Substitutions in a helical minibinder against a peptidoglycan binding-like domain

The target was a peptidoglycan binding-like domain-containing protein, and the sequence used may represent a single domain of it. The binding site spanned helical surface and neighbouring loops.

Target sequence: MLSLGDSGPEVSELQSRLLRIPDVYAGGSVNGQYDQSLASAVARFQLWYGIRGDEDGVYGDDTRRDLESRTRDLESGT

Starting binder, 71 residues with two helices: PPPGEMSPEELRTLRQYTALLEELLAELEAVRADRRHSPEERRRRMREIERRIRAIQEARADYIERWMAAA

This is the structural model for those sequences.
Amino acid sequence: MLSLGDSGPEVSELQSRLLRIPDVYAGGSVNGQYDQSLASAVARFQLWYGIRGDEDGVYGDDTRRDLESRTRDLESGT
Amino acid sequence: PPPGEMSPEELRTLRQYTALLEELLAELEAVRADRRHSPEERRRRMREIERRIRAIQEARADYIERWMAAA
Repeated sequence: MLSLGDSGPEVSELQSRLLRIPDVYAGGSVNGQYDQSLASAVARFQLWYGIRGDEDGVYGDDTRRDLESRTRDLESGT
Repeated sequence: PPPGEMSPEELRTLRQYTALLEELLAELEAVRADRRHSPEERRRRMREIERRIRAIQEARADYIERWMAAA
């Protein structure tokens, strides 16, 4: 679970995945910092895709599962 | 080539889905707050609206998935 104030490589991965989704994290960066901008983008993702198992703006298990299913191309190239 | 941005037409379509979702979410909240109906009537009306929300969420997600696959 990731939320406002967290940092590290898991936050960077979240940011990278959100940038692949159109119009959800526009202008965002992969800086590894879970700031208010990222929290708002996560909340927007949850709302538009119907994620209901996690708190608004909190990257929990339900949000991660859905986002990963939509951005599974991280290991498609060799 | 990198998938930069949706075209203006594609963004307009995406945002039409978003606007429908916002309207339905507002209707859902209004029904939830309306104490003039019985709890059973409120649940029935909310379930109807929630079904519509899920349908639009799915249609929006399908549109984006098709866009990502084509880009």

On the target, Arg20, Arg44, Leu47, Trp48, Tyr49 and Arg70 formed the helical part of the site, while Ile21, Pro22, Asp23, Gly50 and Arg52 lay in loops. All structures and outcomes were computed predictions, and none was measured in a laboratory. Each variant was made from the best design so far, the incumbent, and compared with it.

A61Y was predicted to bind far worse than the starting design. Ala61, in the binder's second helix, had rested against target Tyr49, whereas the variant could not be placed reliably on the target. A space that suited a methyl group was probably too tight for a phenol ring.

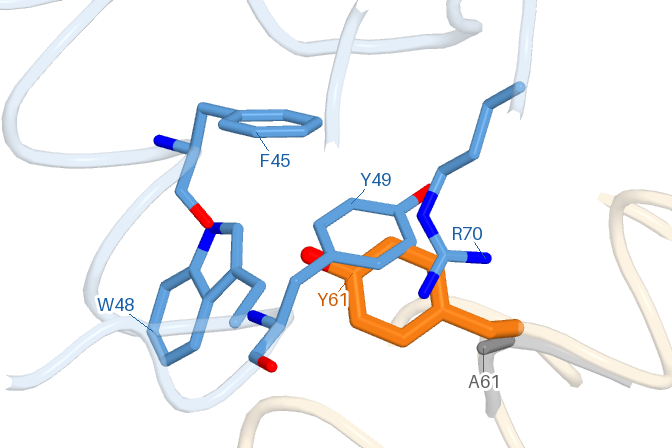
A61Y laid onto the earlier pose, with the old side chain in gray, the new one in orange, and target Phe45, Trp48, Tyr49 and Arg70 in blue. Dashes in these pictures mark polar contacts in a single prediction; the description keeps to bonds found in a majority of the models.

Q57L+R60L ranked far lower. In the second helix, binder Gln57 had made a hydrogen bond to the backbone of target Leu47, and binder Arg60 had lain against target Trp48. No dependable binding mode emerged with the two leucines. A leucine side chain cannot supply that hydrogen bond, but this variant did not separate the two effects.

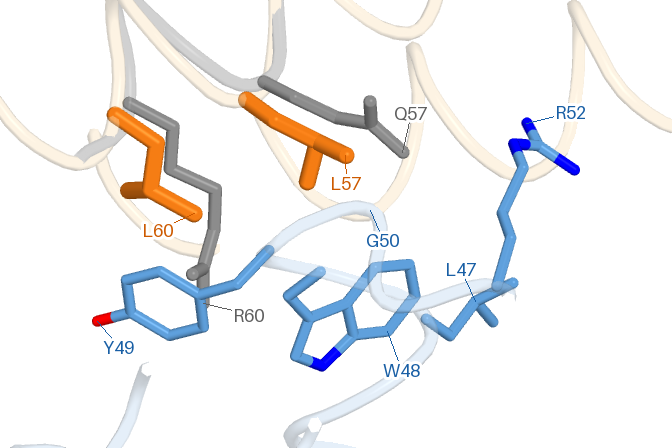
Q57L+R60L laid onto the earlier pose, with target Leu47, Trp48, Tyr49, Gly50 and Arg52.

With Q57W, predicted affinity decreased sharply. The slender amide that had reached the backbone of target Leu47 became a bulky indole, and the binder's placement became uncertain. Loss of the hydrogen bond, crowding or both could have been responsible.

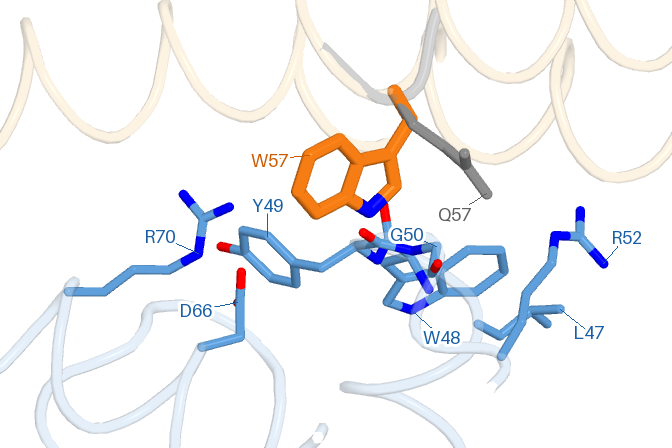
Q57W superposed on the earlier pose, near target residues including Leu47, Trp48, Tyr49 and Gly50.

A61E came out far behind in the prediction. Glutamate put a longer, charged side chain where alanine had met target Tyr49, and no well-defined complex resulted. Since tyrosine and glutamate differ greatly in chemistry, their shared outcome suggested limited room at binder position 61.

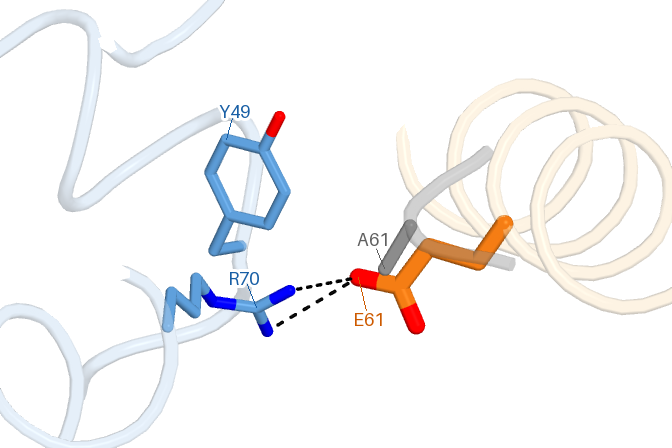
A61E with target Tyr49 and Arg70.

R60W+M68E was predicted to be deleterious, leaving the starting design as the incumbent. Binder Arg60 had leaned on target Trp48, while Met68, near the end of the binder's second helix, had only grazed target Arg20 and Arg70. A glutamate might in principle pair with those arginines, but the modelled complex was too uncertain to show this, and neither substitution could be singled out.

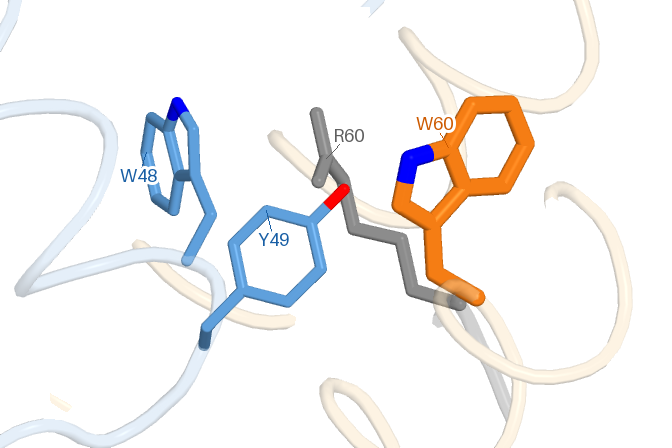
R60W laid onto the earlier pose, beside target Trp48 and Tyr49.

L25A was predicted to bind better and became the incumbent. This position in the first helix touched target Leu47 both before and after, but the binder shifted. Binder Leu21 gained contact with target Leu47, binder Glu22 formed a hydrogen bond to target Trp48, and binder Arg54 reached target Arg52. In exchange, binder Met6 and Ile64 left target Pro22, and binder Ala61 left target Tyr49. The smaller side chain may have let the helix settle more favorably against the target.

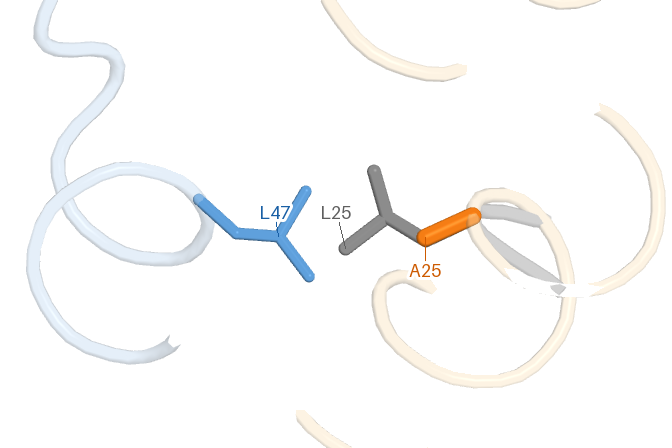
L25A beside target Leu47, with the old binder laid onto the new pose.

R15A+T18Y ranked far below the new incumbent. In the first helix, binder Arg15 had formed a salt bridge with target Asp23, and binder Thr18 had sat against target Trp48. The variant had no reliable orientation on the target. It removed a charge pair and added bulk beside the indole at once, and either change might have been costly.

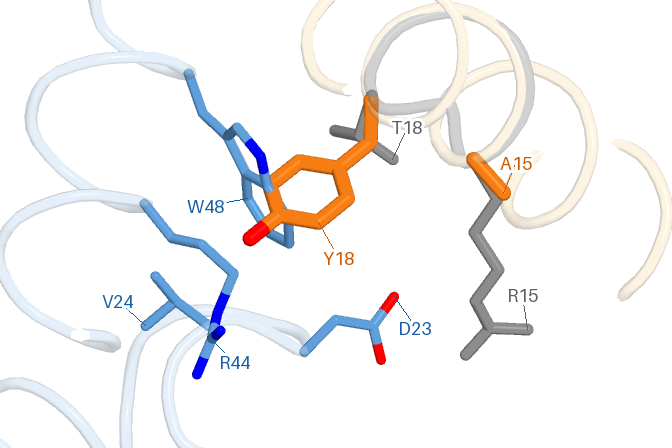
R15A+T18Y superposed on the earlier pose, with target Asp23, Val24, Arg44 and Trp48.

H37L+A71Q came out ahead in the prediction, and both substitutions were carried forward with L25A. Binder position 37 lay in the loop between the helices and position 71 at the C terminus. Neither engaged the target consistently before or after the change, so the contacts did not explain the gain.

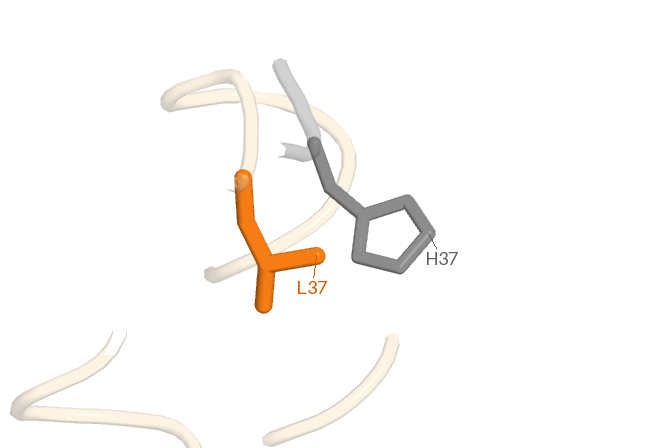
H37L, with no target residue near enough to be drawn.

For T18I+A25M, predicted affinity decreased greatly. Binder Thr18 and Ala25 had contacted target Trp48 and Leu47, respectively, and enlarging both left the complex poorly defined. Isoleucine kept the branched shape of threonine but lacked its hydroxyl, while methionine returned a long side chain to a position where shortening had been favored.

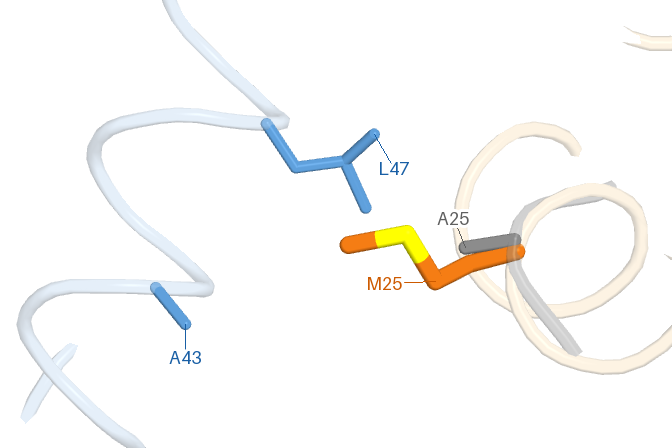
A25M from the double variant laid onto the earlier pose, with target Ala43 and Leu47.

A25M alone was predicted to bind worse. Methionine reached target Trp48 as well as Leu47, and the binder shifted in a way that reversed the contact changes seen with L25A. Binder Met6, Ala61 and Ile64 recovered their earlier partners, while binder Leu21, Glu22 and Arg54 lost the interactions they had gained. Methionine thus appeared to act like the original leucine, and its extra contact brought no net benefit. The larger loss with T18I+A25M suggested that T18I had carried a cost of its own.

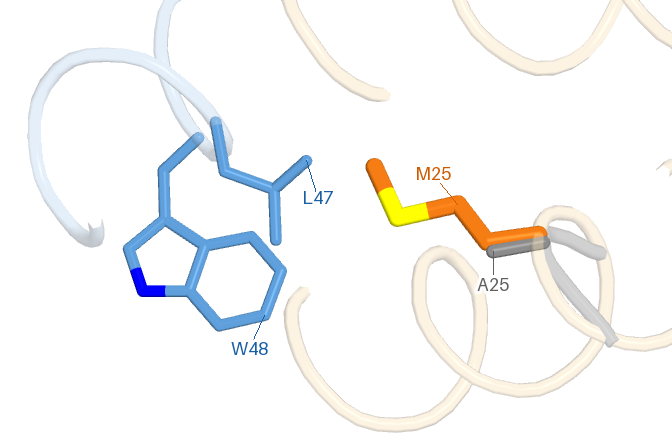
A25M beside target Leu47 and Trp48, with the old binder laid onto the new pose.

T18L was predicted to be strongly deleterious. Threonine had fitted against target Trp48, but with leucine no trustworthy arrangement of the two chains was found. Although leucine often packs well on aromatic rings, every replacement tried at binder position 18 was larger than threonine, which pointed to a need for a compact, perhaps polar, side chain.

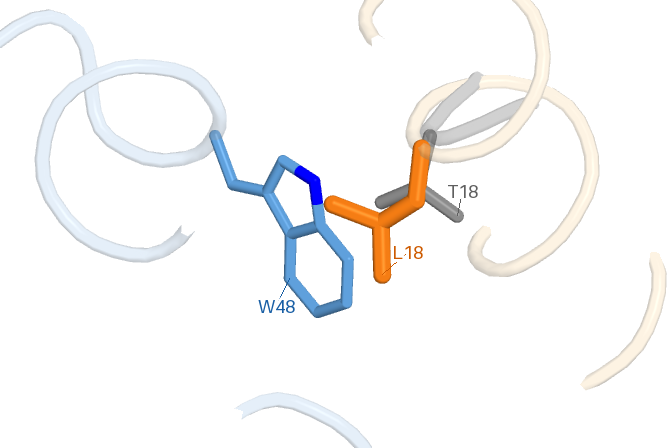
T18L laid onto the earlier pose, next to target Trp48.

Q57Y ranked far lower than the incumbent. Binder Gln57 had been hydrogen bonded to the backbone of target Leu47 and had also touched target Gly50, whereas the tyrosine variant could not be positioned with confidence. As with tryptophan, a rigid ring was probably unable to reproduce the close approach of the amide to the main chain.

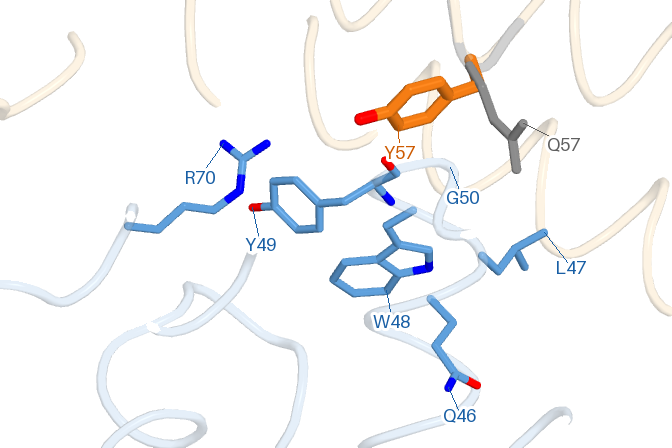
Q57Y superposed on the earlier pose, with target Gln46, Leu47, Trp48, Tyr49, Gly50 and Arg70.

R15N caused a large decrease in predicted affinity. The salt bridge to target Asp23 disappeared, and binder Asn15 found no lasting partner. A hydrogen bond between binder Arg60 and target Tyr49 was also lost. Asparagine is polar but short and neutral, so the result suggested that this position depended on the reach and positive charge of arginine.

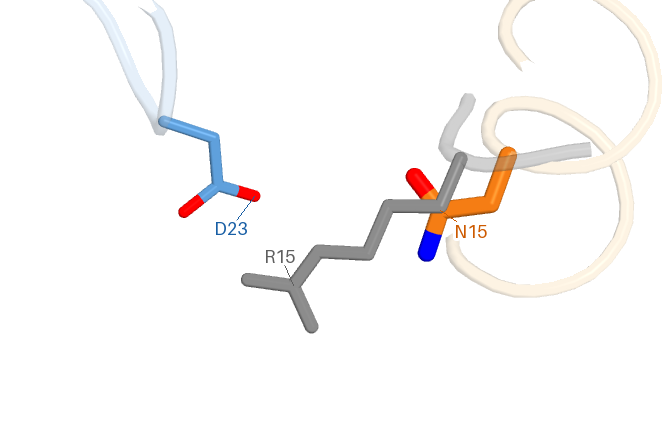
R15N with target Asp23.

R60L was predicted to be beneficial and joined L25A, H37L and A71Q in the incumbent. Arginine had contacted target Trp48 and Tyr49, with hydrogen bonds to the Trp48 backbone and to Tyr49, and leucine kept only the packing against Trp48. As the binder moved, its Met6 met target Pro22, its Leu11 met target Asp23, and its Thr18 formed a hydrogen bond to target Trp48. Binder Glu22 gave up its hydrogen bond to that tryptophan, and binder Ala25 and Arg54 no longer packed against target Leu47 and Arg52, respectively. A compact nonpolar side chain may have suited the indole and allowed a better overall fit. The result also cast suspicion on Q57L in the earlier Q57L+R60L pair, although that pair had been made in a different background.

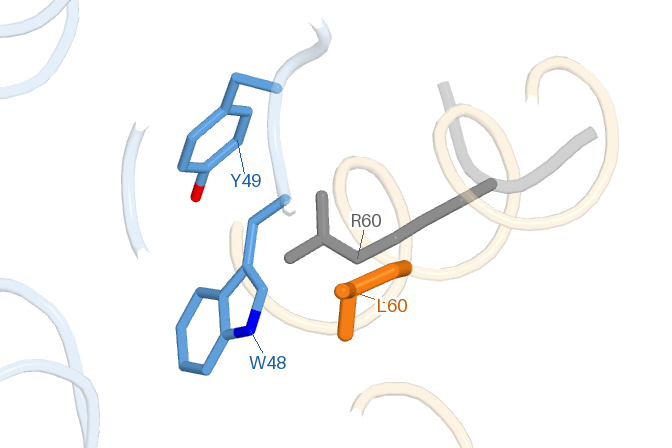
R60L with target Trp48 and Tyr49.

W67V came out behind in the prediction. Trp67, late in the binder's second helix, had covered target Pro22, whereas valine made no persistent contact. Binder Met68 also lost its packing against target Ile21. Aromatic faces pair well with proline rings, and valine was probably too short to reach this loop.

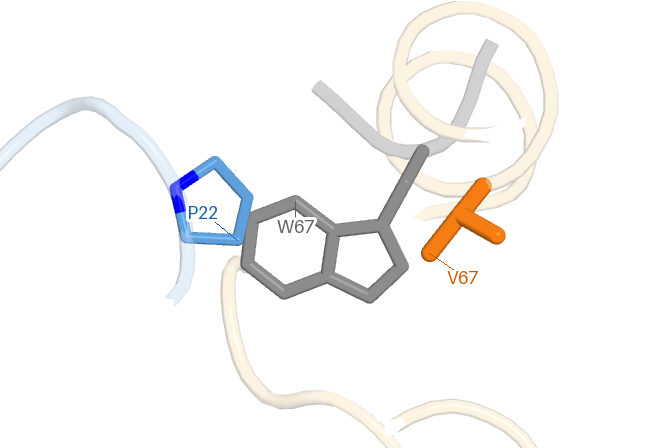
W67V with target Pro22.

L14F+L21K was predicted to bind much worse. Both leucines lay in the binder's first helix, Leu14 against target Pro22, Asp23 and Trp48, and Leu21 against target Leu47 and Trp48. The variant yielded no credible binding mode. Phenylalanine may have crowded the first position, or lysine may have brought a charge onto a nonpolar patch, but their contributions were not separated.

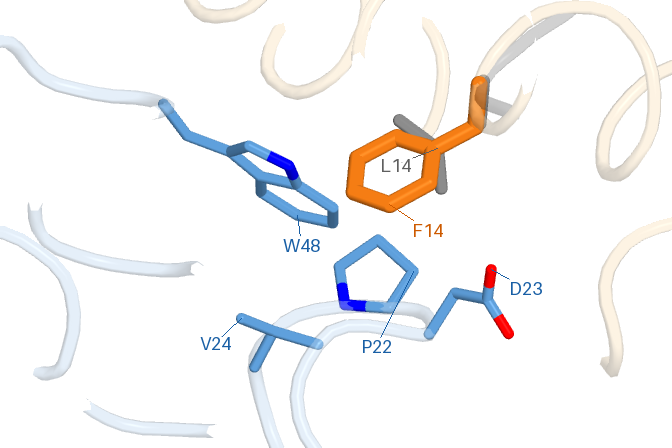
L14F laid onto the earlier pose, with target Pro22, Asp23, Val24 and Trp48.

L21S ranked much lower. A small polar side chain replaced the leucine that had bridged target Leu47 and Trp48, and the binder's position became unreliable. The likeliest explanation was lost hydrophobic packing, which was also consistent with the variant carrying lysine here.

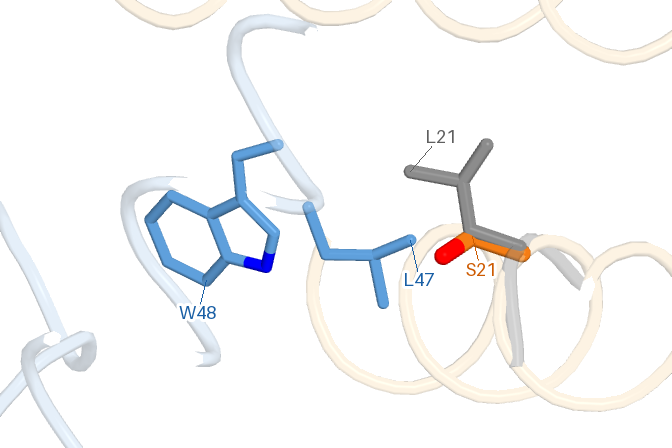
L21S superposed on the earlier pose, beside target Leu47 and Trp48.

With M6L+M68S, predicted affinity decreased steeply. Met6, in the binder's N-terminal loop, had touched target Pro22, but leucine held no stable contact. Binder Met68 had lain across target Ile21 and Pro22, whereas serine only brushed Pro22. Elsewhere, binder Leu11, Leu14 and Leu21 parted from target Asp23, Pro22 and Trp48, respectively. A new salt bridge from binder Glu22 to target Arg44 did not compensate, nor did contacts of binder Ala25 with target Leu47 and binder Trp67 with target Asp23. One or both methionines probably helped to seat the binder on the target loop.

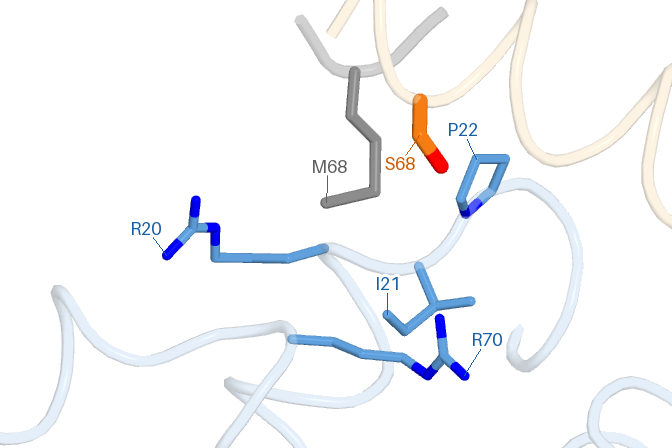
M68S with target Arg20, Ile21, Pro22 and Arg70.

L11F+R15L was predicted to be highly deleterious. Binder Leu11 and Arg15, a turn apart in the first helix, had both contacted target Asp23, and the variant could not be placed convincingly. Loss of the arginine's salt bridge was a plausible cause, in line with R15N, although an effect of the phenylalanine could not be excluded.

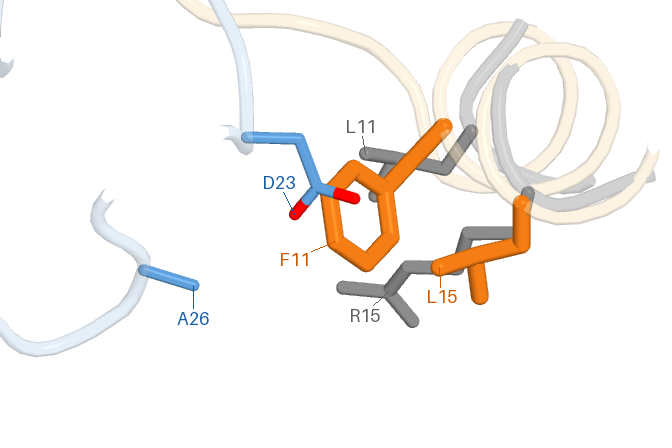
L11F+R15L laid onto the earlier pose, with target Asp23 and Ala26.

The best design overall carried L25A+H37L+R60L+A71Q. It ranked far higher than the starting design, and its interface was predicted with confidence.

Final sequence: PPPGEMSPEELRTLRQYTALLEELAAELEAVRADRRLSPEERRRRMREIERRIRAIQEALADYIERWMAAQ

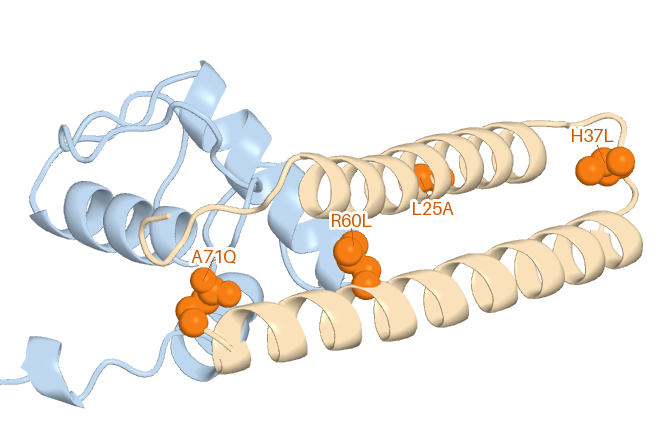
The whole final complex, with the target in pale blue, the binder in pale orange, and side chains that differ from the start as orange spheres.

The predictions favored a binder that surrounded target Trp48 with aliphatic side chains, here Leu14, Leu21, Leu60 and Ile64, with Leu21 also covering target Leu47. Within this group, single substitutions supported leucine over serine at position 21 and over arginine at position 60. The favored polar contacts ran from binder Arg15 to target Asp23, from binder Thr18 to target Trp48, and from binder Gln57 to the backbone of target Leu47. Against the target loop at Ile21 and Pro22, the predictions preferred large nonpolar groups, namely binder Trp67 and, on evidence from paired substitutions only, Met6 and Met68.

Alanine was favored at binder position 61, facing target Tyr49, and at position 25, where longer side chains went with a different placement of the binder. The changes to avoid, according to the predictions, were added bulk at binder positions 18, 25 and 61, an aromatic ring in place of the amide at 57, loss of the positive charge at 15, a polar residue at 21, and a short side chain at 67.